Researcher: The target is a bacterial BrnT family toxin: MNLIYNGFEWDKGNTDKSFLKHGVSCEEAEQIFGLDPFIFEDSKHSTLQEKRFIALGETISAKLLFIAFTLRKNLLRIISARPMSQKERTWHENQRKKESF

The starting nanobody, numbered sequentially, is: QVQLQESGGGLVQAGGSLRLSCAASGGTADILFMGWFRQAPGKEREFVAASVWALGRTYYADSVRGRFTISRDNAKNTVYLEMNSLKPEDTAVYYCAAIALVEVSEGSRVTSRFWGQGTQVTVSS

Predicted complex (target, then binder):
């Protein structure tokens, strides 16, 4: 899935969540969006007013992240960021292998 | 095959400056990021600085922020690390790293990570 956005939206409502709960910094979360992430629509949390998405990707330091996000006025707003679960890491590795064939 | 070649390491006195270069060659890859990691004796490799092409952004480890500057030359697929106000604790082997999309067959690409062989930086007091 290819998304178009002009940057990131950060405010007090989203800057503290990842640090407090999962140890993922804002800088780490941004990185995956330049490093070829897998992106999906999150139909469980999407509404008619606001579509939500999930990204699976790696950071500069090879940390594997699950990121929930939305687009607001062409800005990417990260809602939450956490390390991938084992199932997600396995899925991610398998998709990267399919791309190598 | 993407190949990374570092240069510019050496011996410098504390407070001095060095400029490292890393050039990427080989393959028809789209470079997504290039950057620097370092490893001091007895320590794990740690992130230093990186330029992420698609985001137009640079990132720095807290220990070097304000002293080191990463820049790039897109025409040469090269990044530079300007290291100023060097301290003895900056002594390490500096490794260039990259992530690139590499074509493995027509119409098919993979995201792969690449490393250089390293260049020694020694900061004496």

Modeller: All structures and changes in binding here are computed, not measured.

Researcher: Could the mutation V52G give the binder a tighter predicted hold on the target?

Modeller: No, a far looser one. The binder's Val52, in CDR2, rests against target Gly34 and Ile60. Glycine removes that nonpolar side chain, probably leaving a hollow, and no reliable complex emerges. The starting design remains the running best.

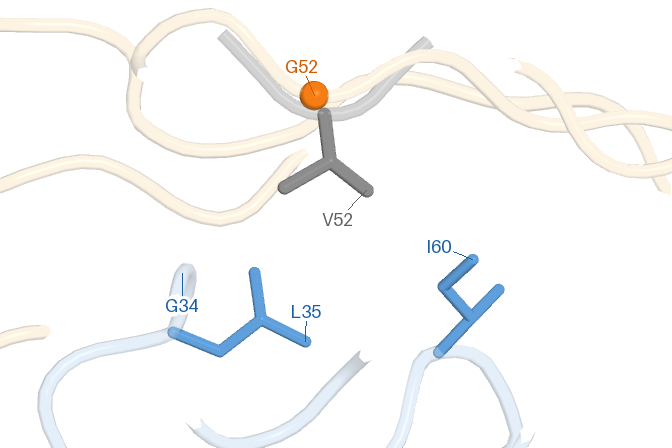
V52G overlaid on the earlier pose near target Gly34, Leu35 and Ile60, with the old side chain gray, the new orange and target residues blue. Dashes in these pictures mark polar contacts in a single prediction; some don't hold up in repeat predictions, and the text doesn't count them.

Researcher: Does Y59S+R113K render the binder less effective at binding?

Modeller: Yes, much less, by prediction, and its placement becomes uncertain. In CDR2, Tyr59 lies against target Glu27, Gln31 and Ile60 and hydrogen-bonds to Glu30. In CDR3, Arg113 forms a salt bridge with target Glu58, hydrogen-bonds to the backbone of Thr59 and Ile60, and touches Ala62. Serine lacks tyrosine's reach and lysine lacks arginine's spread of hydrogen-bond donors, so either could be responsible.

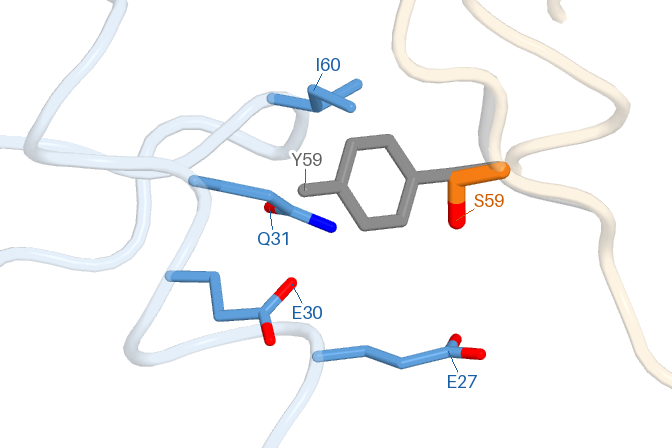
Y59S overlaid on the earlier pose, with target Glu27, Glu30, Gln31 and Ile60.

Researcher: How does F33W+R109I look for binding?

Modeller: Very poor; predicted binding deteriorates sharply, with no dependable pose. The binder's Phe33, in CDR1, covers target Leu35 and Ile60, while its CDR3 Arg109 only grazes target Glu99. A larger ring might fit badly, but this candidate cannot separate that from the lost charge.

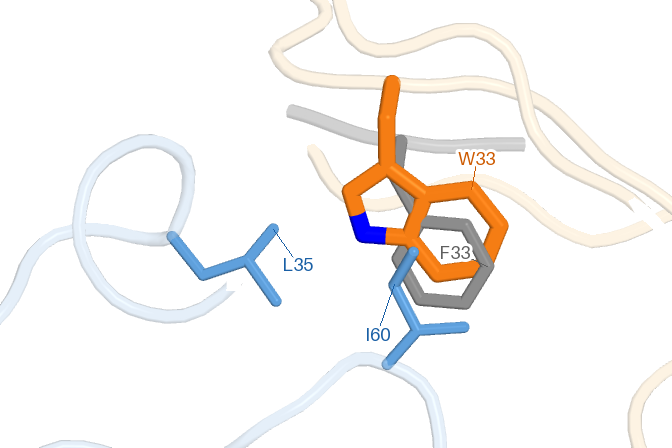
F33W beside target Leu35 and Ile60.

Researcher: Could L55F+T111S tighten the hold?

Modeller: No, the modelled hold is far looser, and the complex is unresolved. The binder's CDR2 Leu55 nestles among target Phe8, Gln31, Phe33 and Gly34, and its CDR3 Thr111 hydrogen-bonds to target Asp36. Serine keeps a hydroxyl, so I suspect the bulky phenylalanine, though neither mutation is isolated.

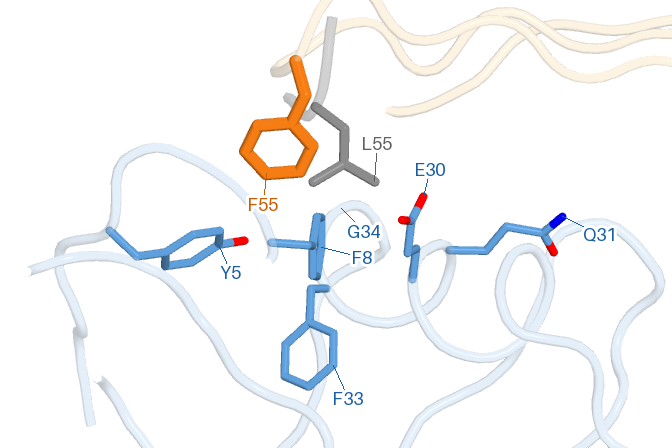
L55F overlaid on the earlier pose, with target Phe8, Gln31, Phe33 and Gly34.

Researcher: Does V52I+R57E make the binder less effective?

Modeller: Yes, it is predicted to be less effective. Binder Ile52 keeps target Gly34 and Ile60 and adds Gln31 and Leu35. However, CDR2 Arg57 had a salt bridge to target Glu30 and leaned on Phe8, whereas glutamate makes no lasting contact. Binder Ile99 also gains target Leu35, while binder Leu55 loses target Phe33. Reversing the charge beside an acidic residue plausibly outweighs the added packing.

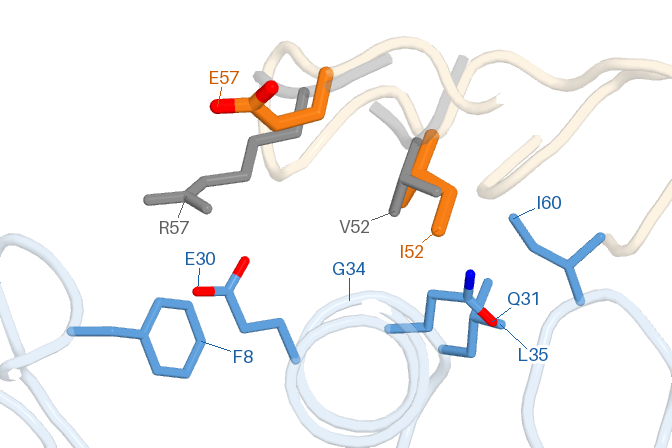
V52I+R57E with target Phe8, Glu30, Gln31, Gly34, Leu35 and Ile60.

Researcher: How does A54G+R113Y look?

Modeller: Very poor; computed binding falls steeply, leaving no trustworthy arrangement. The binder's CDR2 Ala54 only brushes target Gly34. Tyrosine at binder position 113 cannot supply the salt bridge to target Glu58, which seems the larger loss, although glycine could also loosen CDR2.

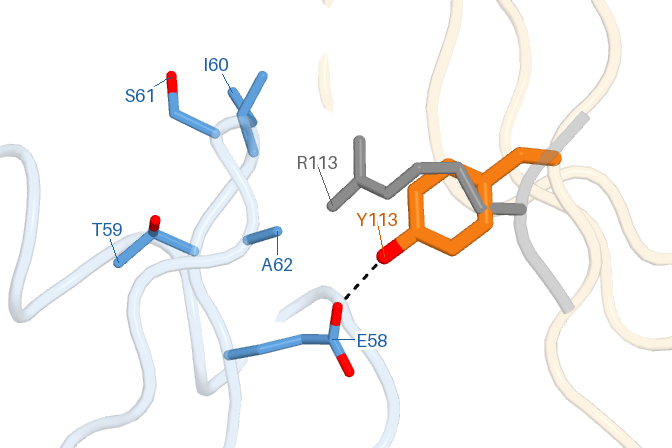
R113Y beside target Glu58, Thr59, Ile60 and Ala62.

Researcher: Could L101N+E106G give a tighter hold?

Modeller: Yes, a tighter hold is predicted. Both sit in the binder's CDR3. Leu101 lay against target Asp36, which asparagine scarcely reaches, and position 106 has no stable target contact before or after. The contacts don't explain the gain, though shedding a negative charge might suit this acidic site. The pair is carried forward as the running best.

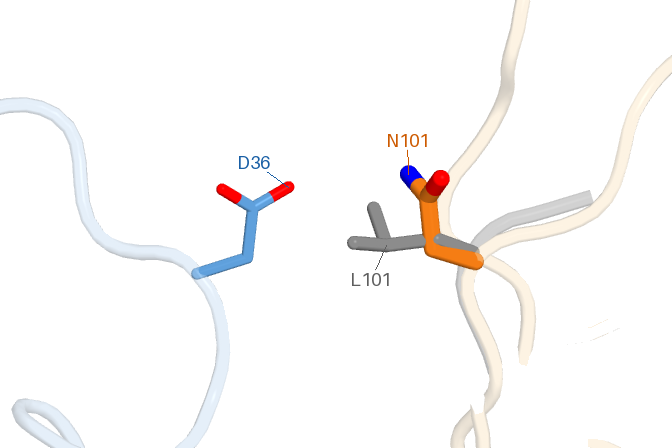
L101N beside target Asp36.

Researcher: Does V52F+L55I render that binder less effective?

Modeller: Yes, far less in the prediction, which settles on no clear pose. Binder Val52 and Leu55 both meet target Gly34, where the lack of a side chain allows a close approach. A large ring or a branch nearer the backbone could disturb that fit.

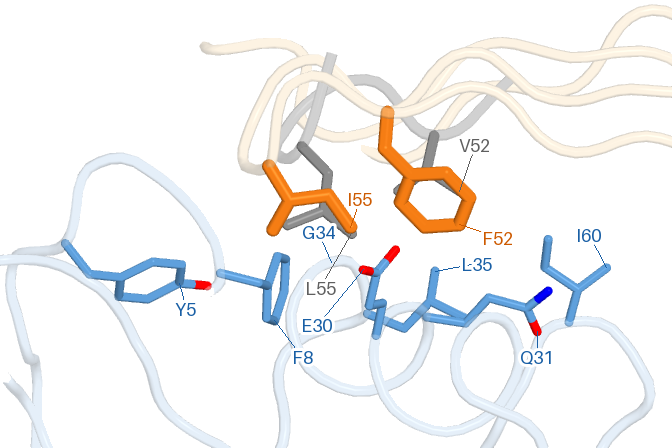
V52F+L55I with target Phe8, Gln31, Gly34, Leu35 and Ile60.

Researcher: How does V52F alone look?

Modeller: Very poor; predicted binding drops heavily, again without a credible complex. Phenylalanine is enough to do the damage, leaving L55I's effect unknown. Together with the glycine result, this suggests the space by target Gly34 and Ile60 needs filling but cannot take a ring.

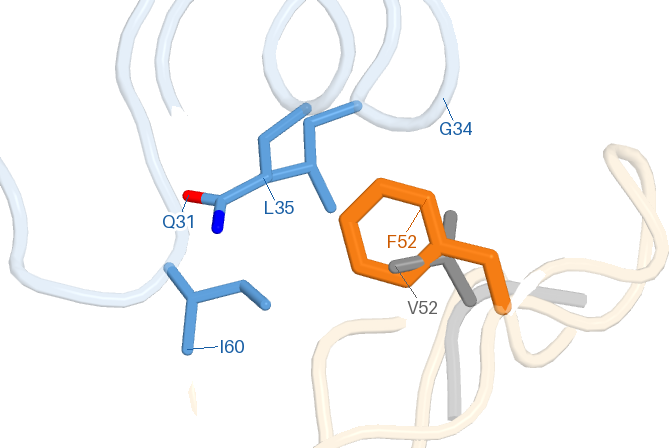
V52F near target Gln31, Gly34, Leu35 and Ile60.

Researcher: Could F33V+A54L strengthen the hold?

Modeller: No, the computed hold is much weaker. Binder Val33 keeps target Ile60 but loses Leu35, and binder Leu54 gives up alanine's faint contact with Gly34. Binder Leu32 also loses target Leu35, while framework Phe37 and Phe47 leave target Ile60 and pick up Ala62 and Ser61, respectively. The pair seems to shift the binder off the hydrophobic patch.

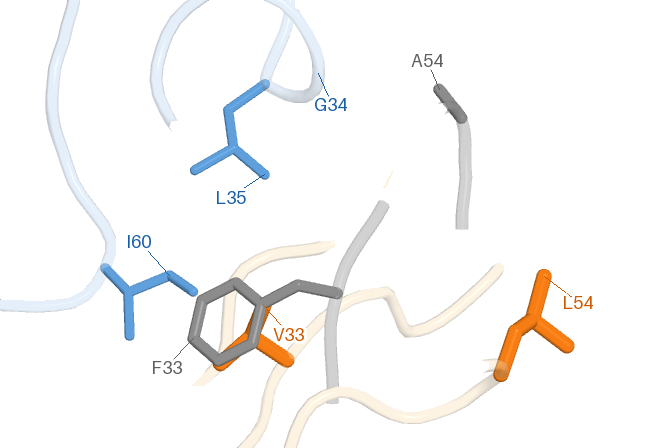
F33V+A54L with target Gly34, Leu35 and Ile60.

Researcher: Does L55D make the binder less effective?

Modeller: Yes, far less, according to the prediction, and its position is unclear. In the running best, Leu55 sits against target Phe8, Phe33 and Gly34. Aspartate is shorter and charged, and burying it against aromatic rings would probably cost its hydration with little return.

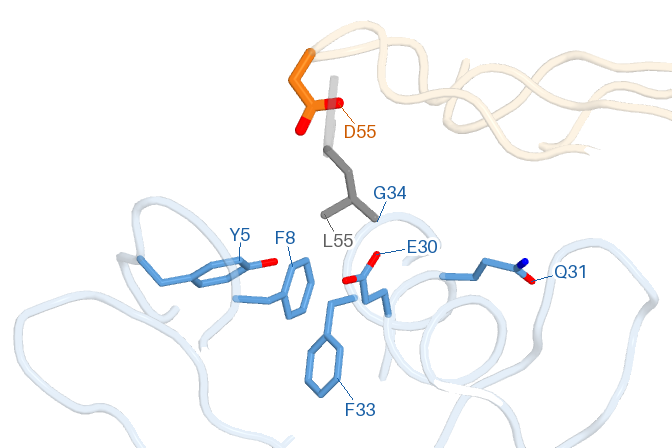
L55D overlaid on the earlier pose, with target Phe8, Glu30, Phe33 and Gly34.

Researcher: How does L32M+L55N look?

Modeller: Very poor; modelled binding declines greatly, with no convincing pose. The binder's CDR1 Leu32 touches target Leu35, and methionine remains nonpolar. Asparagine at binder position 55 would bring a polar amide to the target's aromatic patch. That is the likelier culprit, but L32M may contribute.

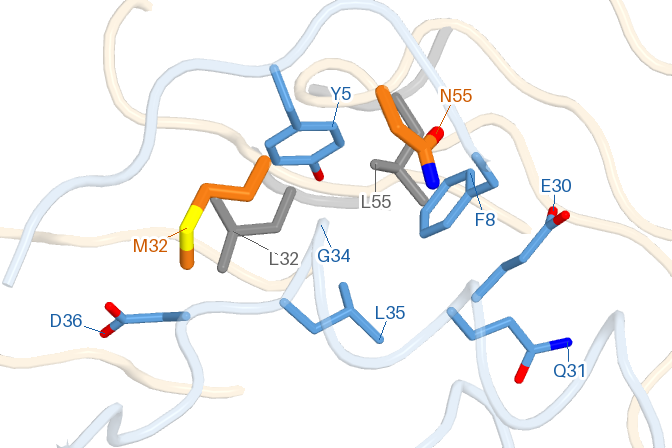
L32M+L55N with target Phe8, Gln31, Gly34 and Leu35.

Researcher: Could L32Q+S108I give a firmer hold?

Modeller: No, a far looser one is expected, and the binder cannot be placed reliably. Glutamine makes binder position 32 polar beside hydrophobic target Leu35. The binder's CDR3 Ser108 now only skims target Glu99, but isoleucine could alter the loop, so the cause stays open.

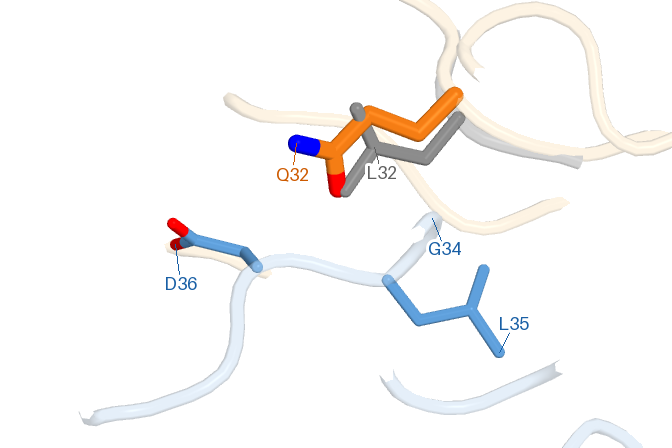
L32Q near target Gly34, Leu35 and Asp36.

Researcher: Does F33S+I99L render the binder less effective?

Modeller: Yes, much less effective in the model. Binder Ser33 loses target Ile60 and hardly reaches Leu35. In CDR3, binder Leu99 meets target Leu35 instead of Glu58, isoleucine's partner. Losing the aromatic cover probably matters most, though the mutations come together.

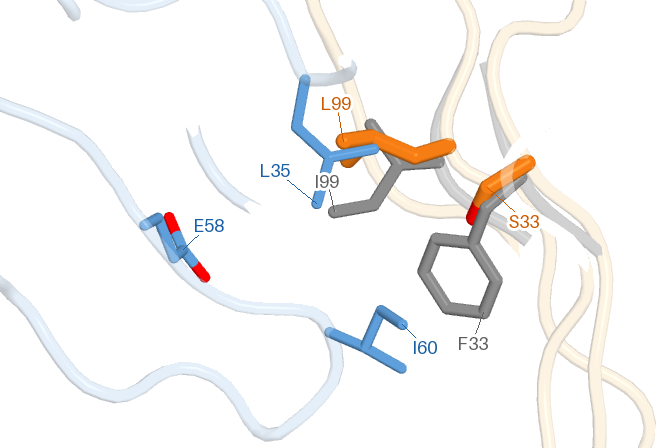
F33S+I99L with target Leu35, Glu58 and Ile60.

Researcher: How does Y59N+R113T look?

Modeller: Very poor; predicted binding worsens drastically, and no pose is well supported. Both replacements are polar but short. Asparagine probably cannot span target Glu30 and Ile60 as binder Tyr59 does, and threonine has no charge to pair with target Glu58.

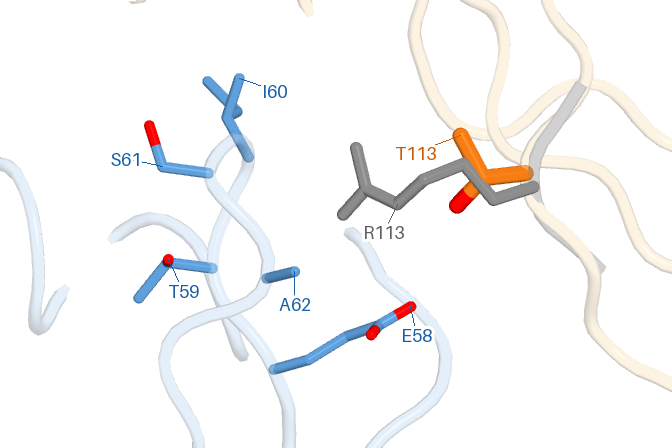
R113T overlaid on the earlier pose, with target Glu58, Thr59, Ile60 and Ala62.

Researcher: Could I99M give a tighter hold?

Modeller: Yes, the predicted hold is tighter. Binder Met99 keeps isoleucine's contact with target Glu58 and adds Leu35. Its longer, flexible chain apparently reaches both, whereas leucine in the earlier pair traded one for the other. I99M joins L101N+E106G in the running best.

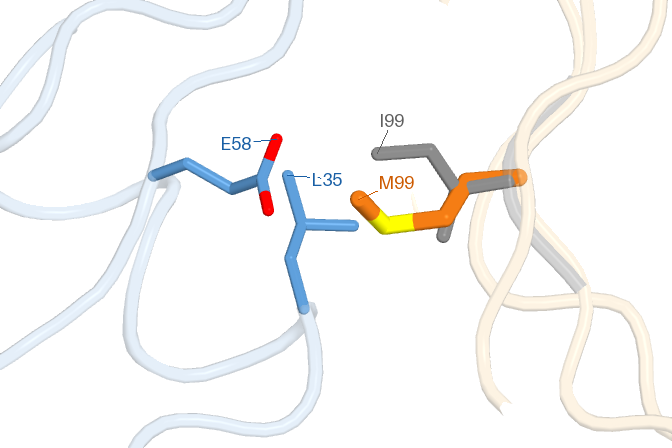
I99M beside target Leu35 and Glu58.

Researcher: Does R113T alone make the binder less effective?

Modeller: Yes, far less by computation, with no well-defined complex. This isolates binder Arg113. Its salt bridge to target Glu58 and hydrogen bonds to the Thr59 and Ile60 backbone probably form an anchor that a short, neutral side chain cannot reproduce.

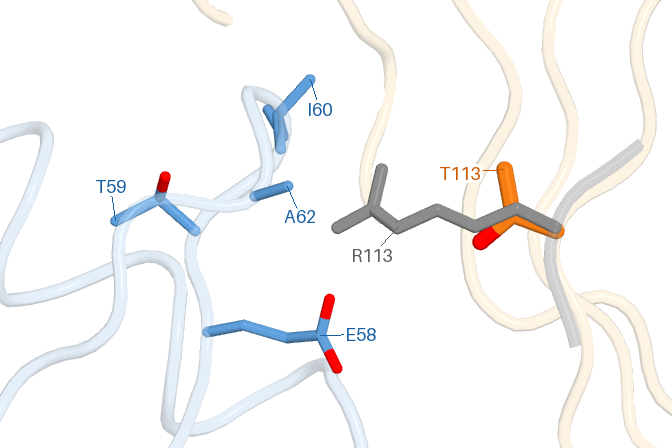
R113T overlaid on the earlier pose near target Glu58, Thr59, Ile60 and Ala62.

Researcher: How does Y59L look?

Modeller: Very poor; expected binding deteriorates greatly. Binder Leu59 still touches target Glu27 and Gln31, but loses Ile60 and the hydrogen bond to Glu30. Binder Ala54 gains target Gly34 as Val52 loses it, binder Leu55 leaves target Phe33, and framework Arg65 loses its salt bridge to target Glu27. Tyrosine's ring and hydroxyl seem to steady this whole region.

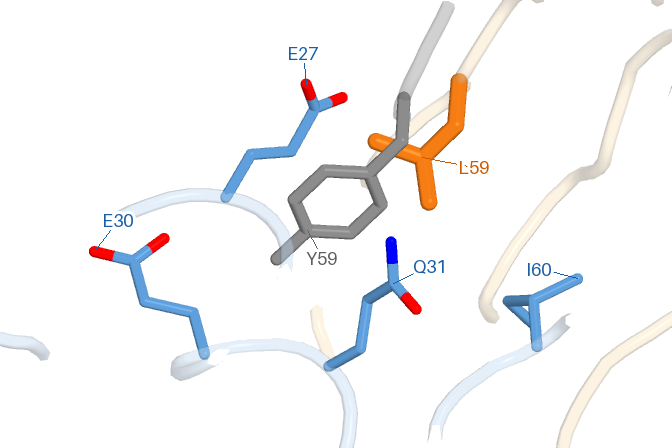
Y59L with target Glu27, Glu30, Gln31 and Ile60.

Researcher: Could F33W alone tighten the hold?

Modeller: No, the prediction is a looser hold. Binder Trp33 still covers target Leu35 and Ile60, and binder Val52 gains Leu35, but binder Tyr59 loses Ile60. The larger ring may unsettle its neighbours, so phenylalanine stays.

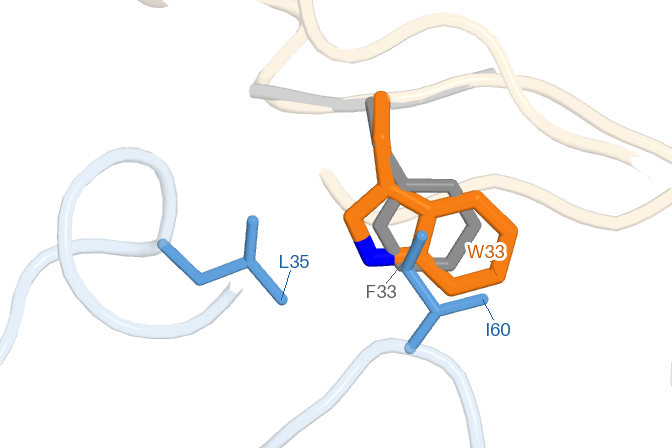
F33W beside target Leu35 and Ile60.

Researcher: Which design is best overall?

Modeller: The one carrying I99M+L101N+E106G, with a confidently modelled interface and far better predicted binding than the start: QVQLQESGGGLVQAGGSLRLSCAASGGTADILFMGWFRQAPGKEREFVAASVWALGRTYYADSVRGRFTISRDNAKNTVYLEMNSLKPEDTAVYYCAAMANVEVSGGSRVTSRFWGQGTQVTVSS

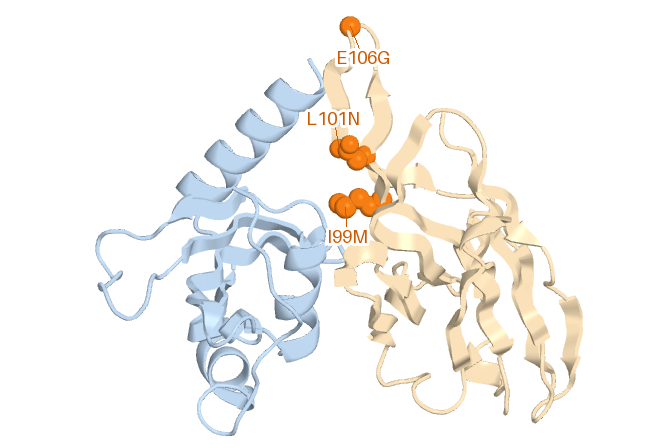
The final complex, with the target pale blue, the binder pale orange and side chains that differ from the start as orange spheres.

Researcher: What does this target want from a binder?

Modeller: The predictions favor closely fitted nonpolar side chains around target Leu35 and Ile60. The binder supplies Leu32, Phe33, Val52 and flexible Met99, supported by Phe37, Phe47 and Ala50, while its Leu55 covers the neighbouring aromatic patch.

Around that core, they favor long side chains that complement the target's acids: binder Arg113 at Glu58 and the adjacent backbone, Tyr59 and Arg57 at Glu30, and Arg65 at Glu27. Binder Thr111 adds a hydroxyl for target Asp36, and Asn101 and Gly106 are favored as a pair.

In the binder, the predictions argue against glycine or phenylalanine at 52, aspartate at 55, tryptophan at 33, and giving up Tyr59 or Arg113. Small residues at 33 and an acid at 57 also look unfavorable, though that evidence comes only from paired mutations.